# Side-chain replacements in a minibinder against a fungal DUF866 protein

The site considered here, on a DUF866 domain-containing protein from Ascomycota, posed a problem of mixed chemistry. Its strands and loops presented aromatic rings among acidic and other polar side chains. A binder on such a surface must cover nonpolar groups while compensating the polar ones for the water they lose.

Every structure and binding outcome described below was computed, and none was measured.

Target sequence: MLALTLTAELNGVTDLRSDDTEANPFYYSFRVQCTSCRETHPNWVNISRFESHEQSGSRGEANFVWRCKNCKREHSASVRNPPATYPHSSPPQRRNIIEFDCRGLEFTEFKSEGDWLATGLESNTKFSGIDLSEGEWFDYDEKAGEEVSIKDVKWEIRRA

Starting binder sequence: NPYHPQVQAVKAQEQQVRQQINAQGYQDDEDLYQQLDELKAERRRLRKLERRQDLLDIFKRVFQ

Predicted starting complex, target first:
Amino acid sequence: MLALTLTAELNGVTDLRSDDTEANPFYYSFRVQCTSCRETHPNWVNISRFESHEQSGSRGEANFVWRCKNCKREHSASVRNPPATYPHSSPPQRRNIIEFDCRGLEFTEFKSEGDWLATGLESNTKFSGIDLSEGEWFDYDEKAGEEVSIKDVKWEIRRA
Amino acid sequence: NPYHPQVQAVKAQEQQVRQQINAQGYQDDEDLYQQLDELKAERRRLRKLERRQDLLDIFKRVFQ
């Protein structure tokens, strides 16, 4: 089991979460390496918990399936639990966001390319279209009358 | 915001290309990956415009 973890400084917002629905799926972007032969996929892979792909040999389905061209083995990854929300805390704490059951592969790097959602800490203002690709985000909460932000975004892939 | 529908349209196109890449088992199809990179660049450009317009609209409401 591998977990994508998040640590981030939330200012004026809470409940940070991927904008991830069946109609508008979030794609988790990873670098992927075969654990048998250590070959790395040449491109970032994009995994959605709403996509299902057949594995060879009637082994059922997974969210991501990849056949390593070096060792010829077929590998898979599947989301085990729904994505979690990341709450405001002081100080910021590391939290698991999403967990993957990986078979024959590892994730070596994550990058955020999708949209995130957050909620105003006291105001309940809904923020959408949040881009975390540069490790920070700033906005204005009209209801609270103050600036809000997400800073020092750190992604880590850890064994769950 | 006049850019919001454009951002959503490009995101839908990105999703279609990602689904094609996944359906091919992540074979190294440079044409599909190039299409995806171009769509991502366009989405980022439109997102900047969308965000600028949102902030201008906020300014008008708060200080008008």

The binder had 64 residues, arranged as two helices joined by a loop. Each trial made one or two replacements in the parent sequence, meaning the best design up to that point, and was judged against it. All replacements refer to binder residues.

## The helices and the acidic side of the site

Trial 1 combined Q15Y and R51N. In helix 1, Q15 had rested against target P25 and Y27, while R51 in helix 2 had formed a hydrogen bond to the backbone of target F138 and a salt bridge with D139. The pair was expected to leave affinity about the same, and the parent sequence was kept. Y15 only grazed target Y27, and N51 scarcely reached F138 and D139. New hydrogen bonds, from binder Q19 to target E51 and from binder K40 to target N46, may have offset these losses.

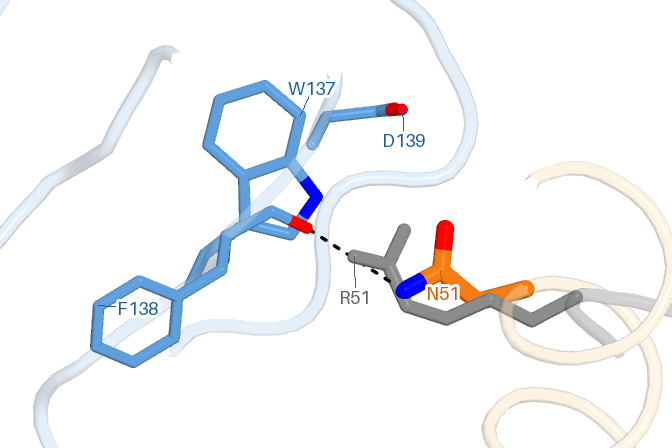
R51N is shown beside target W137, F138 and D139, with the old side chain in gray, the new one in orange and target residues in blue. Only one of the repeated predictions is pictured each time, with dashes for its possible hydrogen bonds; a bond that most other predictions lack is treated as absent in the text.

Trial 2 made R51S alone, again removing the arginine that had engaged target F138 and D139. The predicted stability of the complex hardly changed, and the serine was not retained. S51 had no lasting contact with the target, and binder D28 lost its hydrogen bond to target N43. The arginine's interactions therefore seemed to bring little net benefit, perhaps because immobilizing and desolvating a long charged side chain is costly.

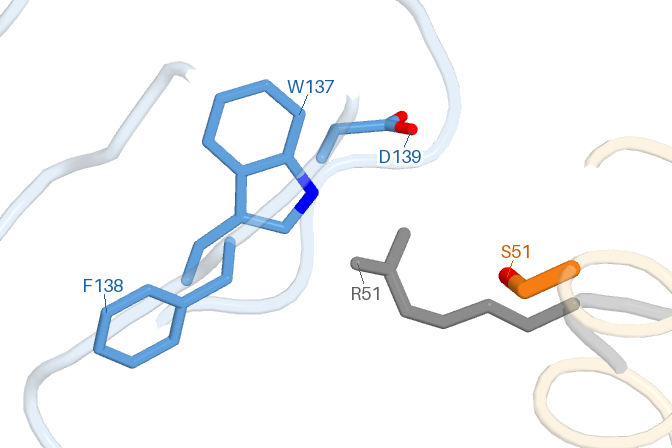
R51S is shown with target W137, F138 and D139.

In trial 3, R47H and R61N replaced two arginines of helix 2. R47 had paired with target D115 and lain against G129, and R61 had paired with target E142. Together the replacements were predicted to destabilize the complex. H47 formed a hydrogen bond to the backbone of target G129 and touched D131, whereas N61 made only marginal contact with E142. These contacts apparently could not substitute for the salt bridges, although the share of each replacement was not resolved.

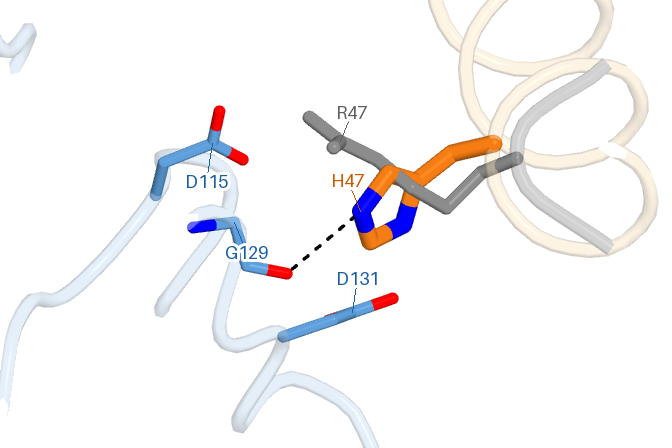
R47H is shown with target D115, G129 and D131.

Trial 4 introduced Q19N, shortening a helix 1 side chain that had only brushed target Y27 and E51. No appreciable change in affinity was expected, so the parent sequence stood. N19 made no persistent contact. Nearby, binder Q15 gained a hydrogen bond to target Y27 but left P25, among other small rearrangements. The result was consistent with a minor role for position 19 in this parent sequence.

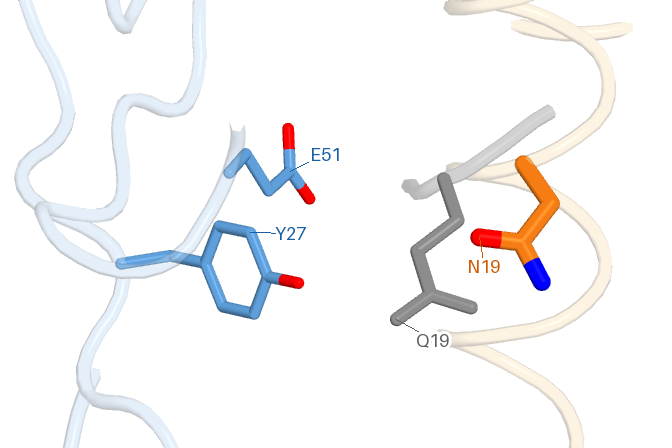
Q19N is shown with target Y27 and E51.

Trial 5 tested R47N by itself, at the position that had contacted target D115 and G129. This replacement was expected to reduce affinity. N47 retained neither contact and only skimmed target D131, while the rest of the interface was unchanged. Asparagine probably lacked both the reach and the positive charge needed to engage the D115 carboxylate, a reading that also fitted the histidine variant.

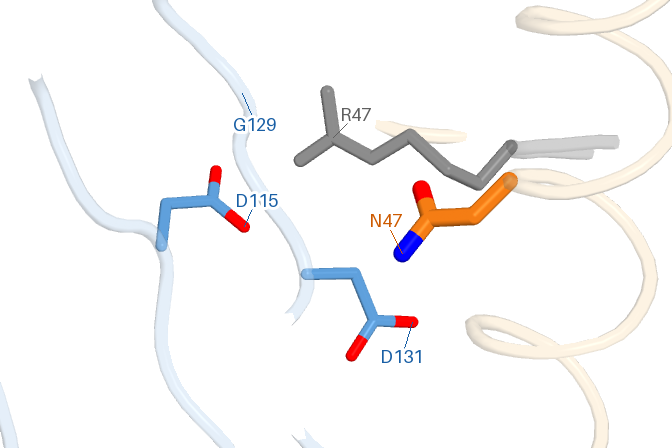
R47N is shown with target D115, G129 and D131.

In trial 6, V62E altered a residue near the end of helix 2 that had lain at the fringe of target Y140 and E142. The complex was predicted to be about as stable as before, and valine was kept. E62 sat close to the similarly charged target E142. Any repulsion may have been softened by water and by mobility near the end of the chain.

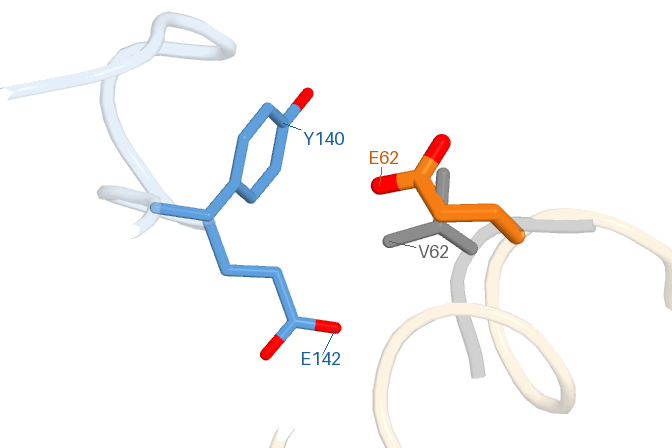
V62E is shown with target Y140 and E142.

Trial 7 made K11N in helix 1, where the lysine had formed a salt bridge with target D115. The prediction was a destabilized complex. N11 hardly reached D115, binder Q15 lost contact with target P25, and binder R44 lost its salt bridge with target E113. Taken with trial 5, this suggested that D115 was best served by positive charges from both helices.

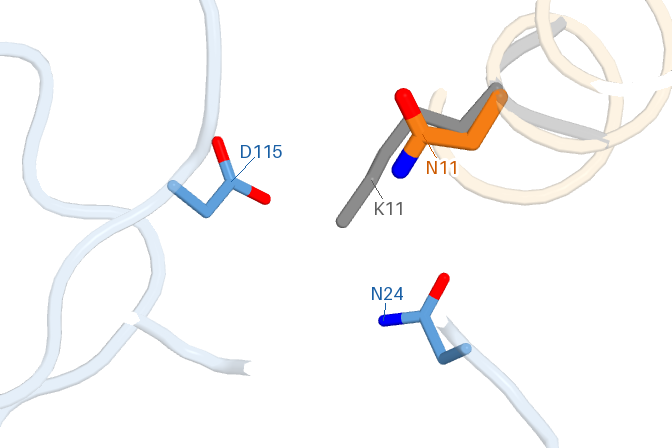
K11N is shown with target N24 and D115.

## The connecting loop and the ends of the helices

Trial 8 paired N22Y with I58W. N22 had formed a hydrogen bond to target E51 and touched H53, and I58 had lain against target Y140 and E142. Reduced affinity was expected for this variant. Both aromatic rings kept the same neighbors, but Y22 lacked the hydrogen bond, and binder Y26 lost its contacts with target V45 and the N46 backbone. The added bulk may have unseated the loop, though neither replacement was tested alone.

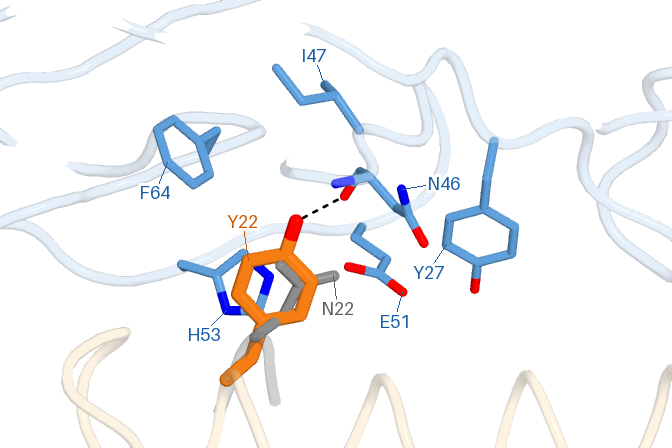
N22Y is shown with target Y27, N46, I47, E51, H53 and F64.

Trial 9 combined D28E and L55P. Loop residue D28 had touched target P42 and formed a hydrogen bond to N43, while L55 in helix 2 had made only glancing contact with target D139. The pair was predicted to destabilize the complex severely. The binder shifted on the target, with E28 still touching P42 but exchanging N43 for a salt bridge with K69, and P55 making no sustained contact. Proline cannot donate a backbone hydrogen bond, so distortion of helix 2 was a plausible cause, but a contribution from D28E could not be excluded.

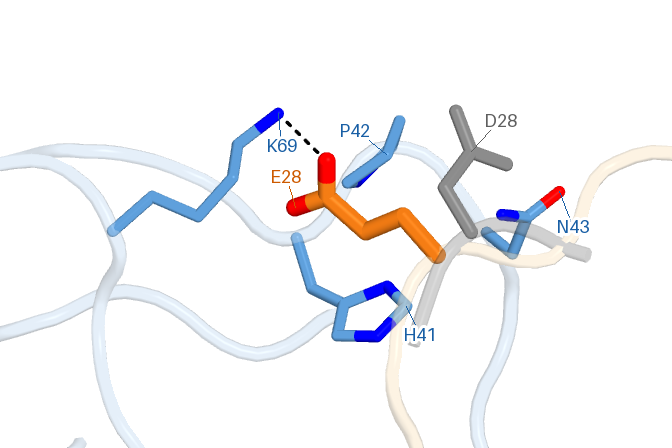
D28E is shown with target H41, P42, N43 and K69.

In trial 10, D28W alone replaced the aspartate that had met target P42 and N43. Expected affinity was essentially unaltered, and the parent sequence remained. W28 lay against both residues without the hydrogen bond, and binder R18 gained a salt bridge with target E113. The position seemed to have room for a large ring, whose surface contact may have made up for the lost polar interaction.

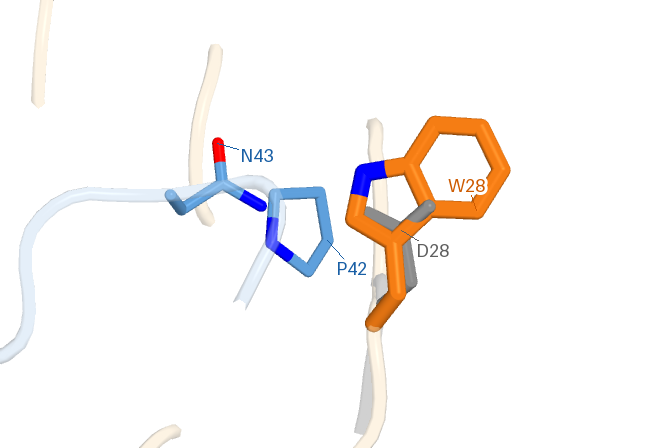
D28W is shown with target P42 and N43.

## The helical faces along the target strands

Trial 11 introduced R18E and R61V. R18 had rested on target Y27 and N46, and R61 had formed a salt bridge with target E142. The combination was expected to reduce affinity. E18 kept both neighbors and added a hydrogen bond to N46, whereas V61 had no regular partner. The cost could have come from the lost ion pair, from placing a carboxylate against an aromatic ring on an acidic surface, or from both.

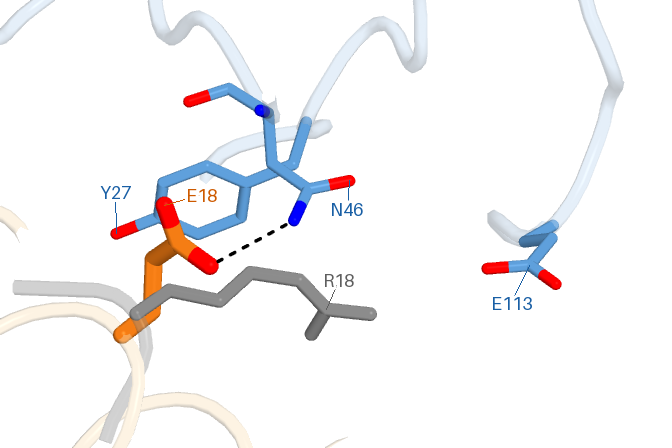
R18E is shown with target Y27, N46 and E113.

In trial 12, R51M and R61H replaced the arginine that had contacted target F138 and D139 and the one that had paired with target E142. These changes were predicted to destabilize the complex. M51 just reached F138 and H61 made no consistent contact, although binder R44 gained a hydrogen bond to target S133. Every variant lacking R61 had now fared worse, which suggested that its salt bridge mattered, but each had also carried a second replacement.

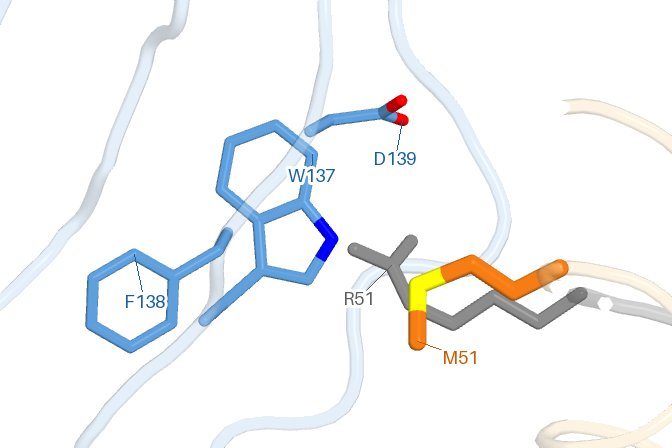
R51M is shown with target W137, F138 and D139.

Trial 13 examined R51L alone, at the site of the bonds to the target F138 backbone and D139. Leucine was expected to reduce affinity. L51 did not settle against the target, and binder D28 lost its hydrogen bond to target N43. Serine had caused the same losses without a penalty, so the contacts did not explain the difference. Possibly a nonpolar side chain was less suited to these polar surroundings.

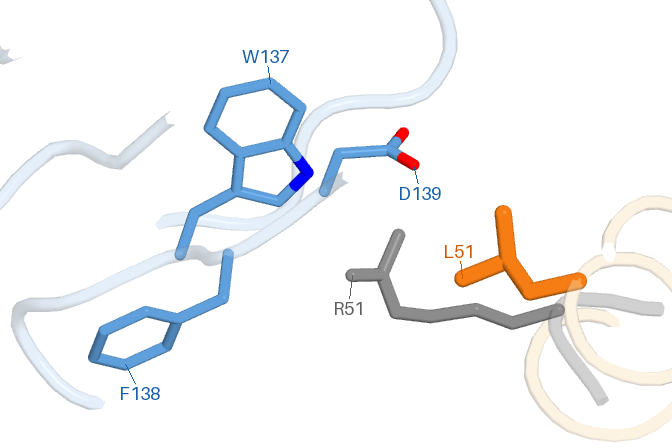
R51L is shown with target W137, F138 and D139.

Trial 14 combined K40Q and R51H in helix 2. K40 had formed a salt bridge with target E113 while lying near the positive charge of target K111, and R51 had bonded to target F138 and D139. The pair was predicted to stabilize the complex, and this variant became the parent sequence. Q40 still lay against E113, and binder R43 took up a salt bridge with that residue. H51 preserved the hydrogen bond to the F138 backbone and rested on D139, as did binder L55, although binder Q15 and Y26 lost some contacts. Relief of repulsion near K111 and a compact hydrogen-bonding group at position 51 were both plausible contributors, but their effects were not separated.

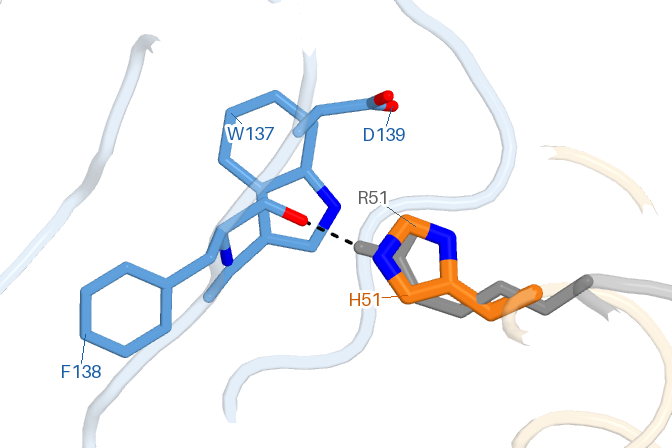
R51H is shown with target W137, F138 and D139.

Trial 15 added R18I to the new parent sequence, in which R18 had lain against target Y27 and N46. The replacement was expected to enhance affinity and was carried forward. I18 occupied the same patch, binder Q19 gained a hydrogen bond to Y27, and the backbone of binder Y26 regained one to target H41. Binder E14 now lay near the like-charged target E113. A compact hydrocarbon probably covered the tyrosine ring at a lower desolvation cost than arginine or glutamate.

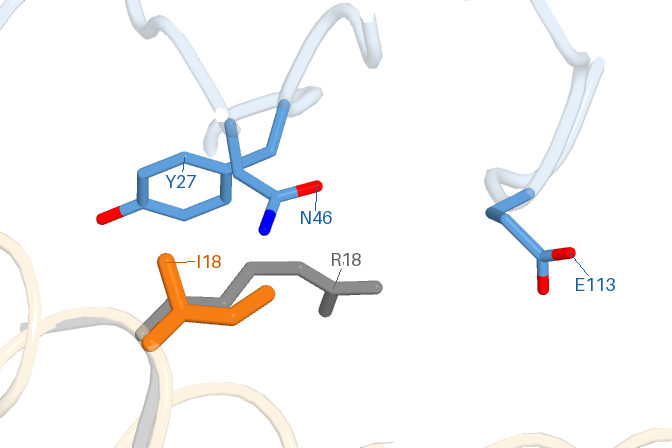
R18I is shown with target Y27, N46 and E113.

Trial 16 made Q15R and Q27R. Q15 had formed hydrogen bonds to target N24 and the P25 backbone and had touched target Y27, while Q27 in the binder loop had only skirted target H41 and K69. Little change in stability was predicted, and neither replacement was kept. R15 touched only P25, R27 found no stable partner, and binder Q19 lost its hydrogen bond to target Y27. The contacts did not reveal why these losses were tolerated.

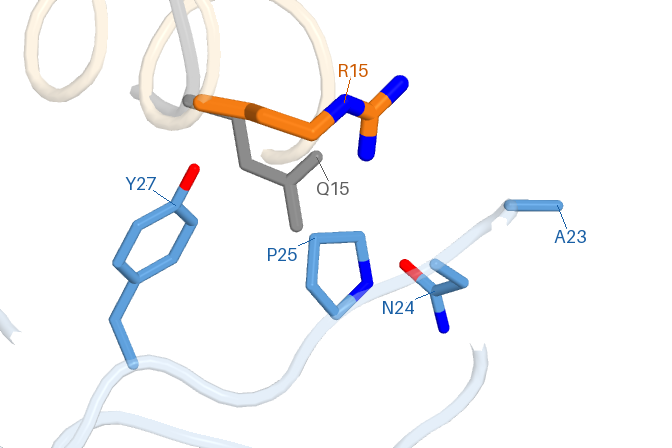
Q15R is shown with target A23, N24, P25 and Y27.

## The interface as a whole

The best design was that of trial 15, carrying R18I, K40Q and R51H. Together these replacements were expected to enhance affinity greatly over the starting sequence, and the interface was modelled with confidence.

Final binder sequence: NPYHPQVQAVKAQEQQVIQQINAQGYQDDEDLYQQLDELQAERRRLRKLEHRQDLLDIFKRVFQ

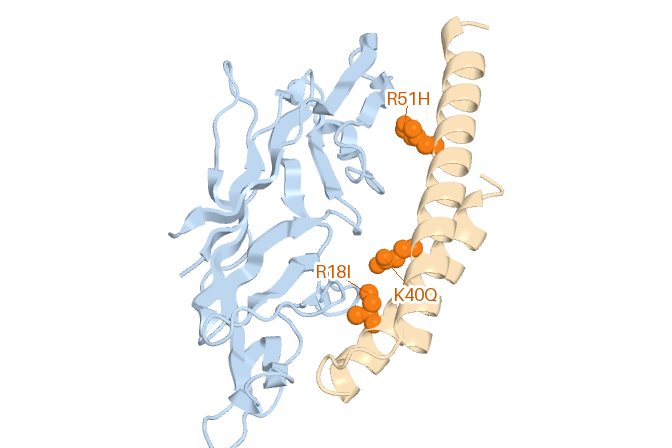
The final complex is shown with the target in pale blue, the binder in pale orange and the side chains that differ from the start as orange spheres.

The predictions favored long, positively charged side chains at binder positions 11 and 47, both paired with target D115. They supported R61 opposite target E142 less directly. In the final model, binder R43 and R44 also paired with target E113, and binder K48 with target E134. At binder position 18, however, nonpolar isoleucine was preferred to arginine against target Y27 and N46. A neutral glutamine at position 40, where lysine had approached target K111, was favored jointly with a histidine at position 51 that reached the target F138 backbone.

The favored design also retained polar N22 against target E51, aromatic Y26 against target V45, H53, F64 and V65, and aliphatic I58 against target Y140. Binder positions 15, 19, 27, 28 and 62 each tolerated at least one replacement without benefit. The predictions argued against removing the partners of target D115 and against leucine at binder position 51. On the weaker evidence of paired replacements, they also disfavored glutamate at 18, large aromatic rings at 22 and 58 together, and proline within helix 2.